User: How does an antibody grip a surface crowded with arginine and lysine, yet dotted with acidic residues? My target is an HTH rpiR-type domain-containing protein from Chloroflexota.

Target: MFLGDPSLTLPASSQAHAESRRPKEVSMFKERIAQHYARLGRNQKRIADFLTQEYREAAFMNGSAVSQRLDVDPATVTRLAQRLGYAGYPELLREIQELVKQELKAAYG

Starting Fv: VH: DVQLQESGPGLVKPSQSLSLTCTVTGYISEKYNHYNWIRQFPGNKLEWMGYIHFKGPTEYNPSLKSRISITRDTSKNQFFLQLNSVTTEDTATYYCAIDYYNSDYWGQGTLVTVSA VL: DIVLTQSPTIMSVSPGEKVTLTCSASSSVDTDDLYWYQQKPGSSPKVWIYSASKLASGVPARFSGSGSGTSYSLTISSMEAEDAASYFCLQDLYSMPTFGGGTKLELK

Here is the predicted structure of the unmutated complex.
């Protein structure tokens, strides 16, 4: 799934509405980013790229740390999370952390 | 120290394809950039045409989506615009641009005239 | 899509006068996503103000930006000859980047 086509959802190996039982935490933030990408502002796109490409690093970073890492306003990190449908960055962060936890469990479990 | 330069034919006939190259010199330290094409019509109106993302995905202005293609050759540090089925209404100055933090880098622009 | 409207299309101002350029959006725009560009004849546009109010590097302190929601402005406290240029607002929040139609600022 490429970020440059906002009409795509992450059908991920998966198809239509009948596949509603996927673990939401594992793929949801990447799917939301893909769906919203074209409508994100310039710095929001930079944050979104960082979160999808470096999610293992991002899992250990609060909003202030992300803002410092990318040299963006902390408010921009919050607004991105809200534009993706989260209450704020902490909720988005929990999904990122769940993905990392699931990957570690699969690798060592 | 990043510089962009547009190149390509300045005159294109109606119904043919417009093809432009943007050559990038210098170093961009961030890997989240978007490689854009923007055009400016007679009368100065600016229109964003689309981009190709550093990772390869493209996004196009819906008004152009049926006839535009943006591609990239990372080995030559170049990206390209192709606009098919042009009309005289596509006459414009074409710019390439790369976003960088809160700013951007633009080329000098190249005038493309669509005329019989 | 968000339509940005800039009026007037041309503005003539004497040296030393205060200038206010306006940009009106068809829907609310976040200040973080509102930019002003300056373009001189024969040159490409340059980011002049970003995040509605922050000056790009090298922009003289006589420039300022303000606004929120659907109404934004660029102000020059005292017009200088070098400020004669076209000024465009840009938003990139919804669907795709869109530019205003521009205001050509001329020295009287």
């Amino acid at each position: 799934m490429f970020l440059g086509d906002p009409s795509l959802t992450l059908p991920a190996s998966s198809q239509a509405h009948a596949e509603s039982r996927r673990p939401k935490e594992v793929s949801m933030f990447k799917e939301r980013i893909a769906q919203h990408y074209a409508r994100l502002g310039r710095n929001q796109k930079r944050i979104a790229d960082f979160l999808t490409q470096e999610y293992r690093e991002a899992a250990f970073m609060n909003g202030s740390a992300v803002s410092q890492r990318l040299d963006v306003d902390p408010a921009t990190v919050t607004r991105l999370a809200q534009r993706l449908g989260y209450a704020g960055y902490p909720e988005l962060l929990r999904e990122i952390q769940e993905l990392v936890k699931q990957e570690l469990k699969a690798a060592y479990g | 120290d990043v510089q962009l330069q547009e190149s390509g034919p300045g005159l294109v006939k109606p119904s043919q394809s417009l093809s432009l190259t943007c050559t990038v010199t210098g170093y961009i330290s961030e890997k989240y950039n978007h490689y854009n094409w923007i055009r400016q019509f007679p009368g100065n109106k600016l229109e964003w045409m689309g981009y190709i993302h550093f990772k390869g995905p493209t996004e196009y202005n819906p008004s152009l989506k049926s006839r535009i293609s943006i591609t990239r050759d990372t080995s030559k540090n170049q990206f390209f615009l192709q606009l098919n089925s042009v009309t005289t209404e596509d006459t414009a100055t074409y710019y390439c641009a790369i976003d960088y933090y809160n700013s951007d880098y633009w080329g000098q622009g190249t005038l493309v005239t669509v005329s019989a | 899509d968000i339509v940005l409207t800039q009026s007037p299309t041309i503005m003539s101002v004497s040296p030393g006068e205060k200038v206010t350029l306006t940009c009106s959006a068809s829907s609310s725009v976040d200040t973080d996503d509102l930019y002003w560009y300056q373009q001189k004849p024969g040159s490409s546009p340059k980011v002049w103000i970003y995040s509605a109010s922050k000056l790009a590097s090298g922009v003289p302190a006589r420039f300022s930006g303000s606004g929120s929601g659907t109404s934004y402005s660029l102000t020059i406290s005292s017009m200088e000859a070098e400020d004669a240029a076209s000024y465009f607002c840009l938003q990139d929040l919804y669907s795709m980047p869109t530019f205003g139609g521009g205001t050509k600022l001329e020295l009287k």

Advisor: It has to negotiate both charges at close range. Every structure here is computed, so each effect on binding is a prediction. Numbering runs sequentially along each chain, and the parent is the best design so far.

User: Rate heavy-chain E59Q and S103T with light-chain D30Y: helps, hurts, or neutral? Glu59 rests against target Ala38, Ser103 makes a backbone hydrogen bond to target Arg42, and Asp30 salt-bridges target Arg79 and Arg83.

Advisor: It is predicted to help, and becomes the parent. Gln59 hydrogen-bonds to target Lys45 and the Ala38 backbone, Thr103 keeps the Arg42 bond, and Tyr30 lies against Arg79. These contacts may outweigh the lost salt bridges, though no single replacement can take the credit.

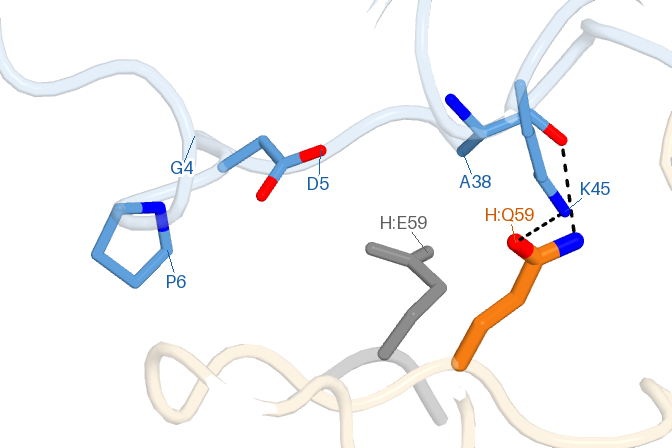
Heavy-chain E59Q near Ala38 and Lys45, with the old side chain gray, the new one orange and target residues blue. These views use one predicted model apiece and draw its polar contacts as dashes; the text follows the consensus of the predictions, so the two can differ.

User: Does heavy-chain P57Y and Y101F with light-chain D32N and S95P improve binding, or is it a liability? Pro57 grazes the target, Tyr101 and Ser95 bond with target Arg42 and Ala38 respectively, and Asp32 with Asn43 and Thr76.

Advisor: It's a large predicted liability. Asn32 keeps only Thr76, Phe101 trades its bond for contact with Arg46, and Pro95 and Tyr57 hardly engage. The depleted hydrogen bonding is a plausible cause.

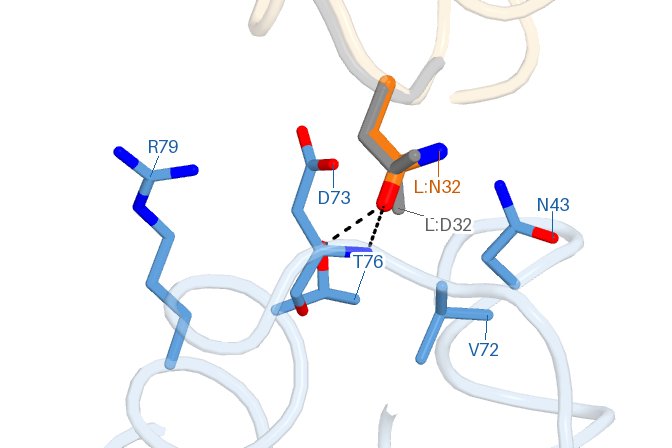
Light-chain D32N near target Asn43, Asp73 and Thr76.

User: Can I order light-chain D32S without worrying about losing binding? This CDR-L1 aspartate bonds with target Asn43 and Thr76 and touches Asp73.

Advisor: Yes, predicted binding holds steady, and the parent stays. Ser32 keeps the backbone bond to Asn43, and bonds with Thr76 and Arg79. Negative charge therefore seems dispensable here.

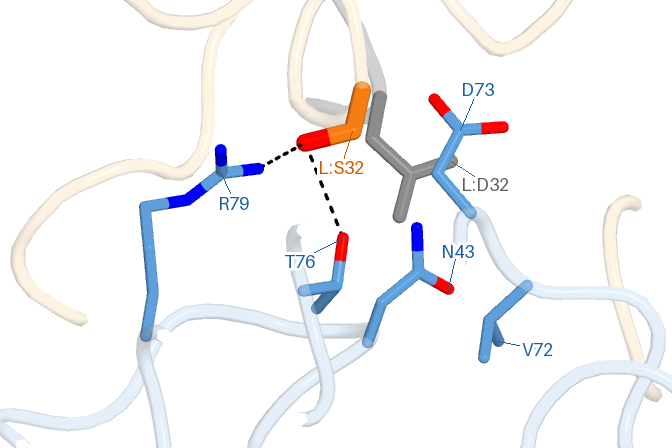
Light-chain D32S near target Asn43, Thr76 and Arg79.

User: How would you rate light-chain Y94S, in CDR-L3? The tyrosine leans on target Arg83.

Advisor: It helps in the model, giving a new parent. Ser94 only brushes target Arg39, Leu40, Gly41 and Arg83. Its contacts don't explain the gain; perhaps a smaller side chain lets the loop settle.

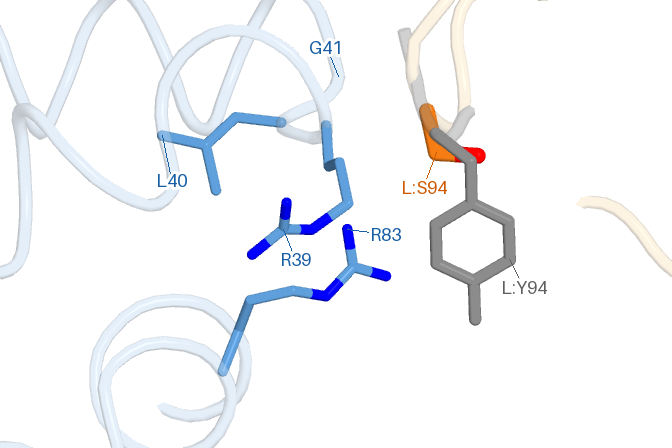
Light-chain Y94S near target Arg39, Gly41 and Arg83.

User: Is heavy-chain Q59R and Y100W with light-chain L93F and S94K an improvement or a liability? Gln59 bonds with target Ala38 and Lys45, Leu93 pairs backbones with target Gly41, and Tyr100 and Ser94 make glancing contact.

Advisor: A serious liability, by prediction, and the antibody shifts position. Phe93 and Lys94 meet target Arg83 and Arg39, while Trp100 finds no lasting partner. Arg59 loses both bonds and sits beside Lys45, so repulsion probably contributes.

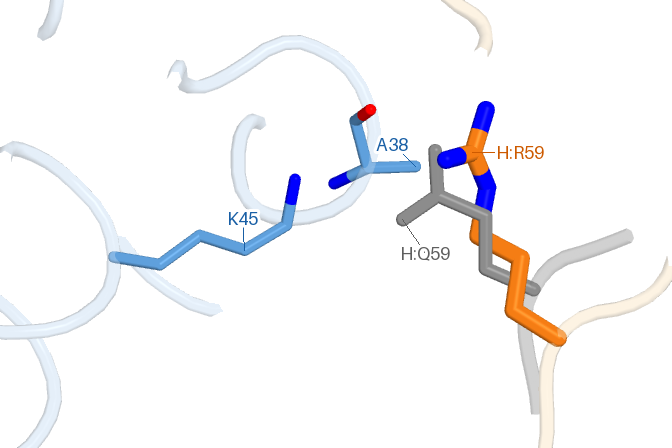
Heavy-chain Q59R near target Ala38 and Lys45.

User: Can I safely order heavy-chain Q59N and D99Y with light-chain L93G and S95A? Gln59 bonds with target Ala38 and Lys45, Asp99 touches Arg42, and Leu93 and Ser95 pair backbones with Gly41 and Arg39.

Advisor: Yes, computed binding is about level, so the parent stands. The shorter Asn59 keeps Ala38 but misses Lys45, Tyr99 still touches Arg42, and both light-chain bonds go. A salt bridge from heavy-chain Asp104 to Arg42 may help compensate.

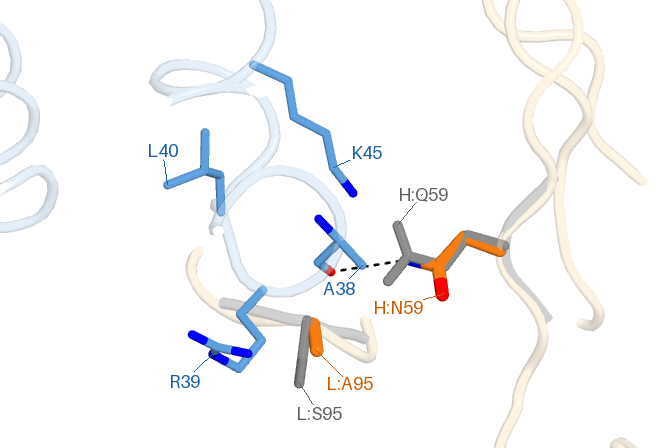
Heavy-chain Q59N and light-chain S95A near target Ala38, Arg39 and Lys45.

User: Rate heavy-chain H53E. This CDR-H2 histidine nestles against target Tyr37 and Asp49, hydrogen-bonding to both.

Advisor: It is predicted to hurt badly. Glu53 merely grazes Tyr37, and heavy-chain His34 loses its own bond to that residue. A carboxylate likely repels Asp49 and cannot donate hydrogen bonds as the histidine ring does.

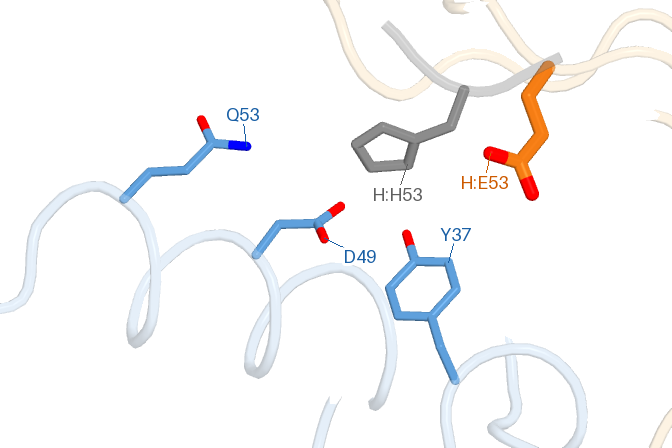
Heavy-chain H53E near target Tyr37 and Asp49.

User: Does heavy-chain K55L, D99S and Y101G with light-chain L93G improve binding or weaken it? Lys55 brushes target Gln53, Asp99 touches Arg42, Tyr101 makes backbone bonds to Arg42 and Arg46, and Leu93 one to Gly41.

Advisor: It improves predicted binding and is the next parent. Gly101 keeps the Arg42 bond, which needs no side chain, while the other three touch lightly. Heavy-chain Asp104 salt-bridges Arg42, and heavy-chain Phe54 meets Gln53. Trimming CDR-H3 may ease the fit, but the replacements' effects can't be separated.

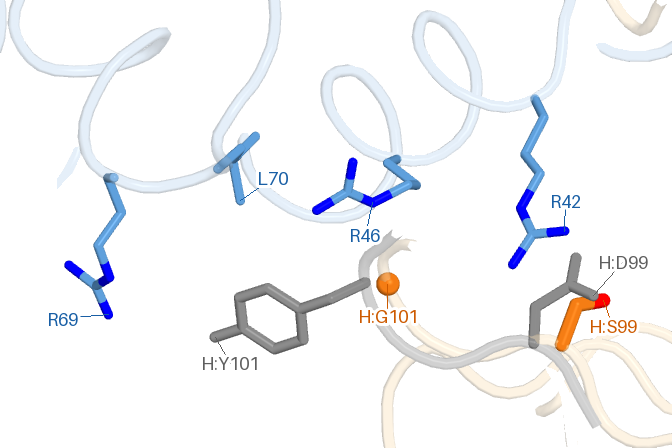
Heavy-chain Y101G and D99S near target Arg42 and Arg46.

User: Can I order light-chain D32N, Y35W, Y50M and S94P without losing binding? Asp32 bonds with target Asn43, Thr76 and the Asp73 backbone, and framework Tyr50 with Asp71. Tyr35 and Ser94 skim the surface.

Advisor: No, expected binding drops sharply, and the docking changes. Trp35 presses on target Arg42 and Pro94 remains peripheral. Asn32 loses its hydrogen bonds and Met50 has no hydroxyl for Asp71, both likely costs.

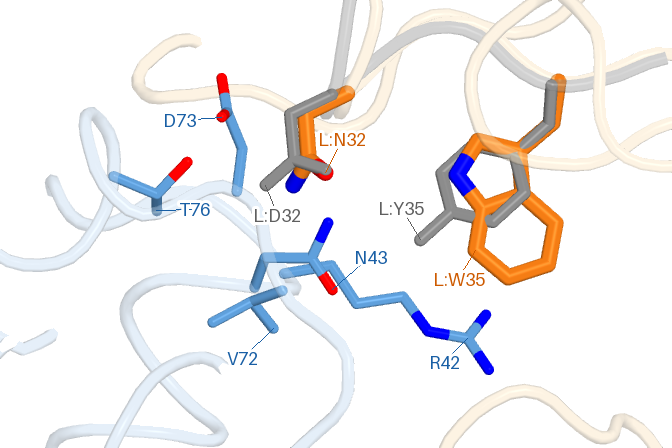
Light-chain D32N and Y35W near target Arg42, Asn43 and Thr76.

User: Rate heavy-chain S99N with light-chain D32P and G93S. Ser99 and Gly93 lightly touch target Arg42 and Gly41 respectively, while Asp32 bonds with Asn43, Asp73 and Thr76.

Advisor: It hurts greatly in the model. Asn99 contacts Arg42 and Ser93 bonds with target Arg83, but two CDR-H3 backbone bonds to Arg42 vanish. Pro32, with neither a backbone NH nor a polar side chain, only touches Asp73, which may add to the damage.

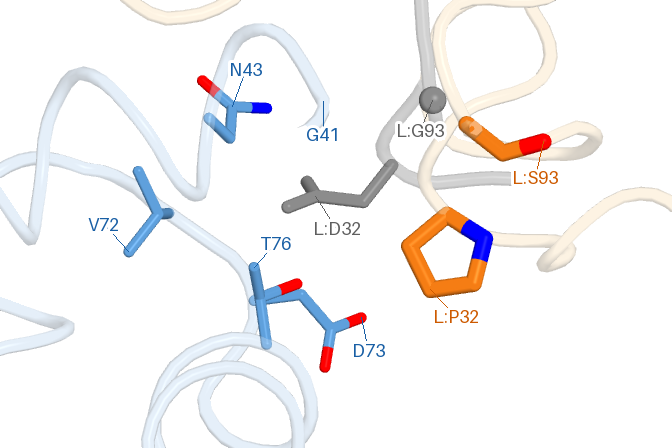
Light-chain D32P and G93S near target Gly41, Asn43 and Asp73.

User: Is light-chain K54N an improvement or a liability? This CDR-L2 lysine salt-bridges target Asp71.

Advisor: It's a predicted liability. Asn54 makes no persistent contact, presumably lacking both the reach and the charge for Asp71.

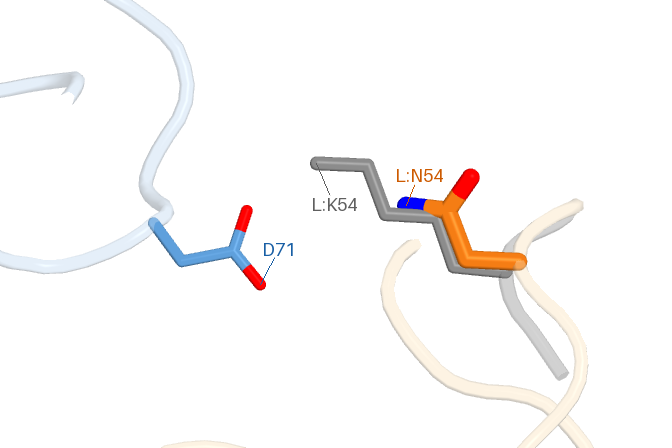
Light-chain K54N near target Asp71.

User: Can I order light-chain Y30K without worry? The CDR-L1 tyrosine lies against target Arg79.

Advisor: No, predicted binding falls steeply. Lys30 loses contact, the antibody moves, and heavy-chain bonds to target Arg42 and Lys45 break. Arginine can pair with an aromatic ring or the original aspartate, but probably repels lysine.

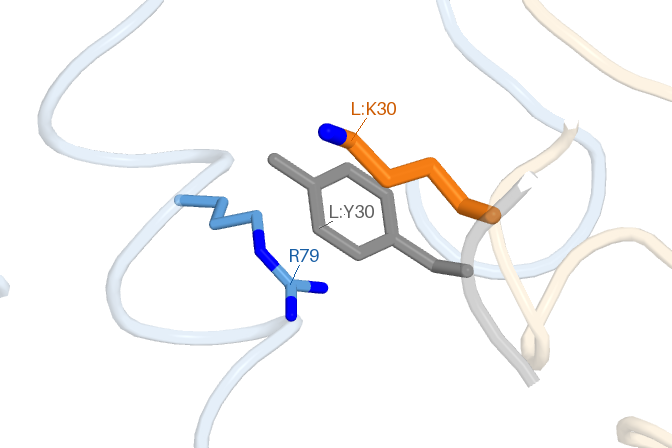
Light-chain Y30K near target Arg79.

User: Rate heavy-chain Y32H and S99V with light-chain Y35Q. Tyr32, in CDR-H1, rests on target Asp49 and Gln53 and bonds with Glu54. Ser99 and Tyr35 graze Arg42.

Advisor: It is expected to hurt. His32 keeps the packing but misses Glu54, and Gln35 disengages. Val99 sits against Arg42, whose salt bridge switches from heavy-chain Asp104 to light-chain Asp92. Either change in polar contacts could contribute.

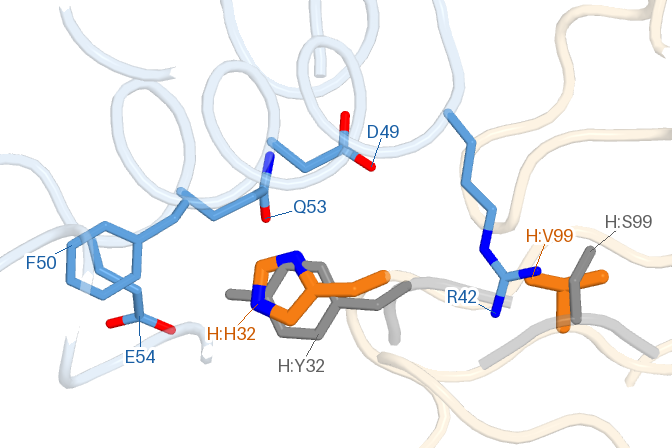
Heavy-chain Y32H and S99V near target Arg42, Asp49 and Glu54.

User: Does heavy-chain K31P, Y32R, L55Y and Y100N improve binding or weaken it? Lys31 salt-bridges target Glu54, Tyr32 hydrogen-bonds to it, and Leu55 and Tyr100 skim Gln53 and Arg42 respectively.

Advisor: It weakens predicted binding. Arg32 takes over the salt bridge, Pro31 and Tyr55 engage Gln53, and Asn100 stays marginal. The cost may lie elsewhere, as heavy-chain His53 and Asn102 lose their bonds to target Tyr37 and Arg46.

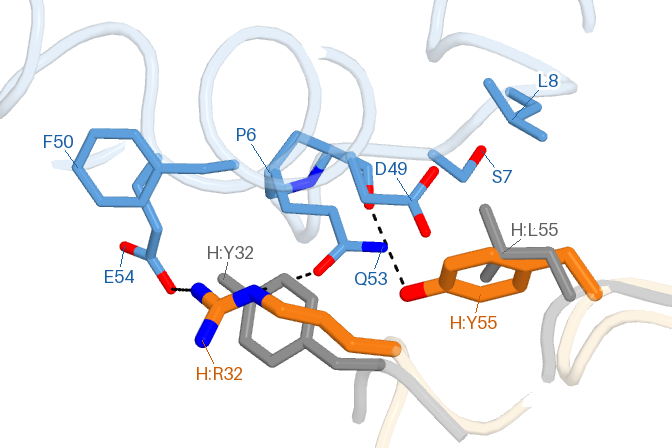
Heavy-chain Y32R and L55Y near target Asp49, Gln53 and Glu54.

User: Can I safely order heavy-chain H34W with light-chain D92K and G93Y? His34 bonds with target Tyr37 and touches Lys45, Asp92 bonds with the Arg42 backbone, and Gly93 brushes Gly41.

Advisor: No, computed binding drops heavily, and the antibody is displaced. Trp34 just grazes target Asp49, while Lys92 and Tyr93 lose contact. Added bulk and a positive charge near Arg42 are both suspects.

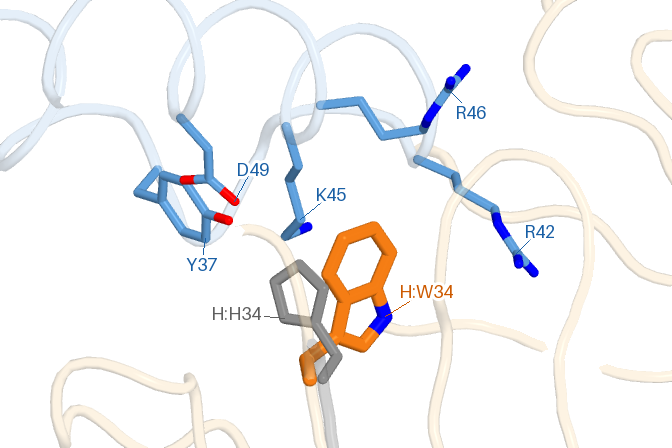
Heavy-chain H34W near target Tyr37, Lys45 and Asp49.

User: Which design comes out best, and what does this target want?

Advisor: The best mutant carries heavy-chain K55L, E59Q, D99S, Y101G and S103T with light-chain D30Y, L93G and Y94S. It is predicted to bind far better than the start, with a confidently modelled interface.

Final Fv: VH: DVQLQESGPGLVKPSQSLSLTCTVTGYISEKYNHYNWIRQFPGNKLEWMGYIHFLGPTQYNPSLKSRISITRDTSKNQFFLQLNSVTTEDTATYYCAISYGNTDYWGQGTLVTVSA VL: DIVLTQSPTIMSVSPGEKVTLTCSASSSVYTDDLYWYQQKPGSSPKVWIYSASKLASGVPARFSGSGSGTSYSLTISSMEAEDAASYFCLQDGSSMPTFGGGTKLELK

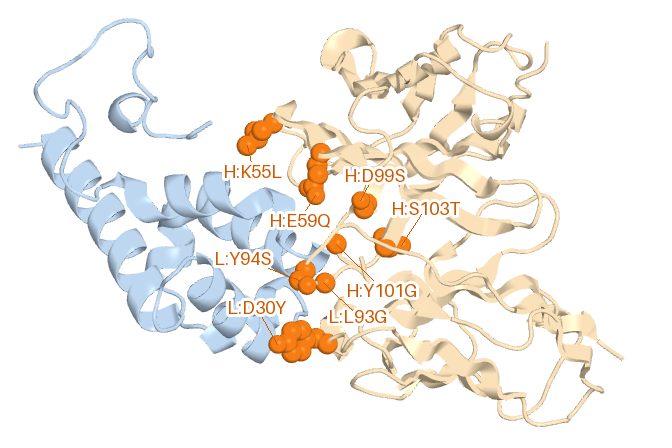
The final complex, target pale blue and binder pale orange, with side chains that differ from the start as orange spheres.

The predictions favor surrounding target Arg42 with backbone bonds from heavy-chain Gly101 and Thr103, plus the acids at heavy-chain 104 and light-chain 92. Target Tyr37 and Asp49 suit histidine at heavy-chain 53, supported by His34, while heavy-chain Gln59 spans Ala38 and Lys45. Target Glu54 pairs with heavy-chain Lys31 and Tyr32.

On the light chain, they favor an aromatic ring at 30 against target Arg79, aspartate or serine at 32 for Asn43 and Thr76, lysine at 54 for Asp71, and a small residue at 94. Avoid like charges facing target Asp49 or Arg79, and be wary of replacements that strip the hydrogen bonds around Tyr37, Arg42 and Asn43.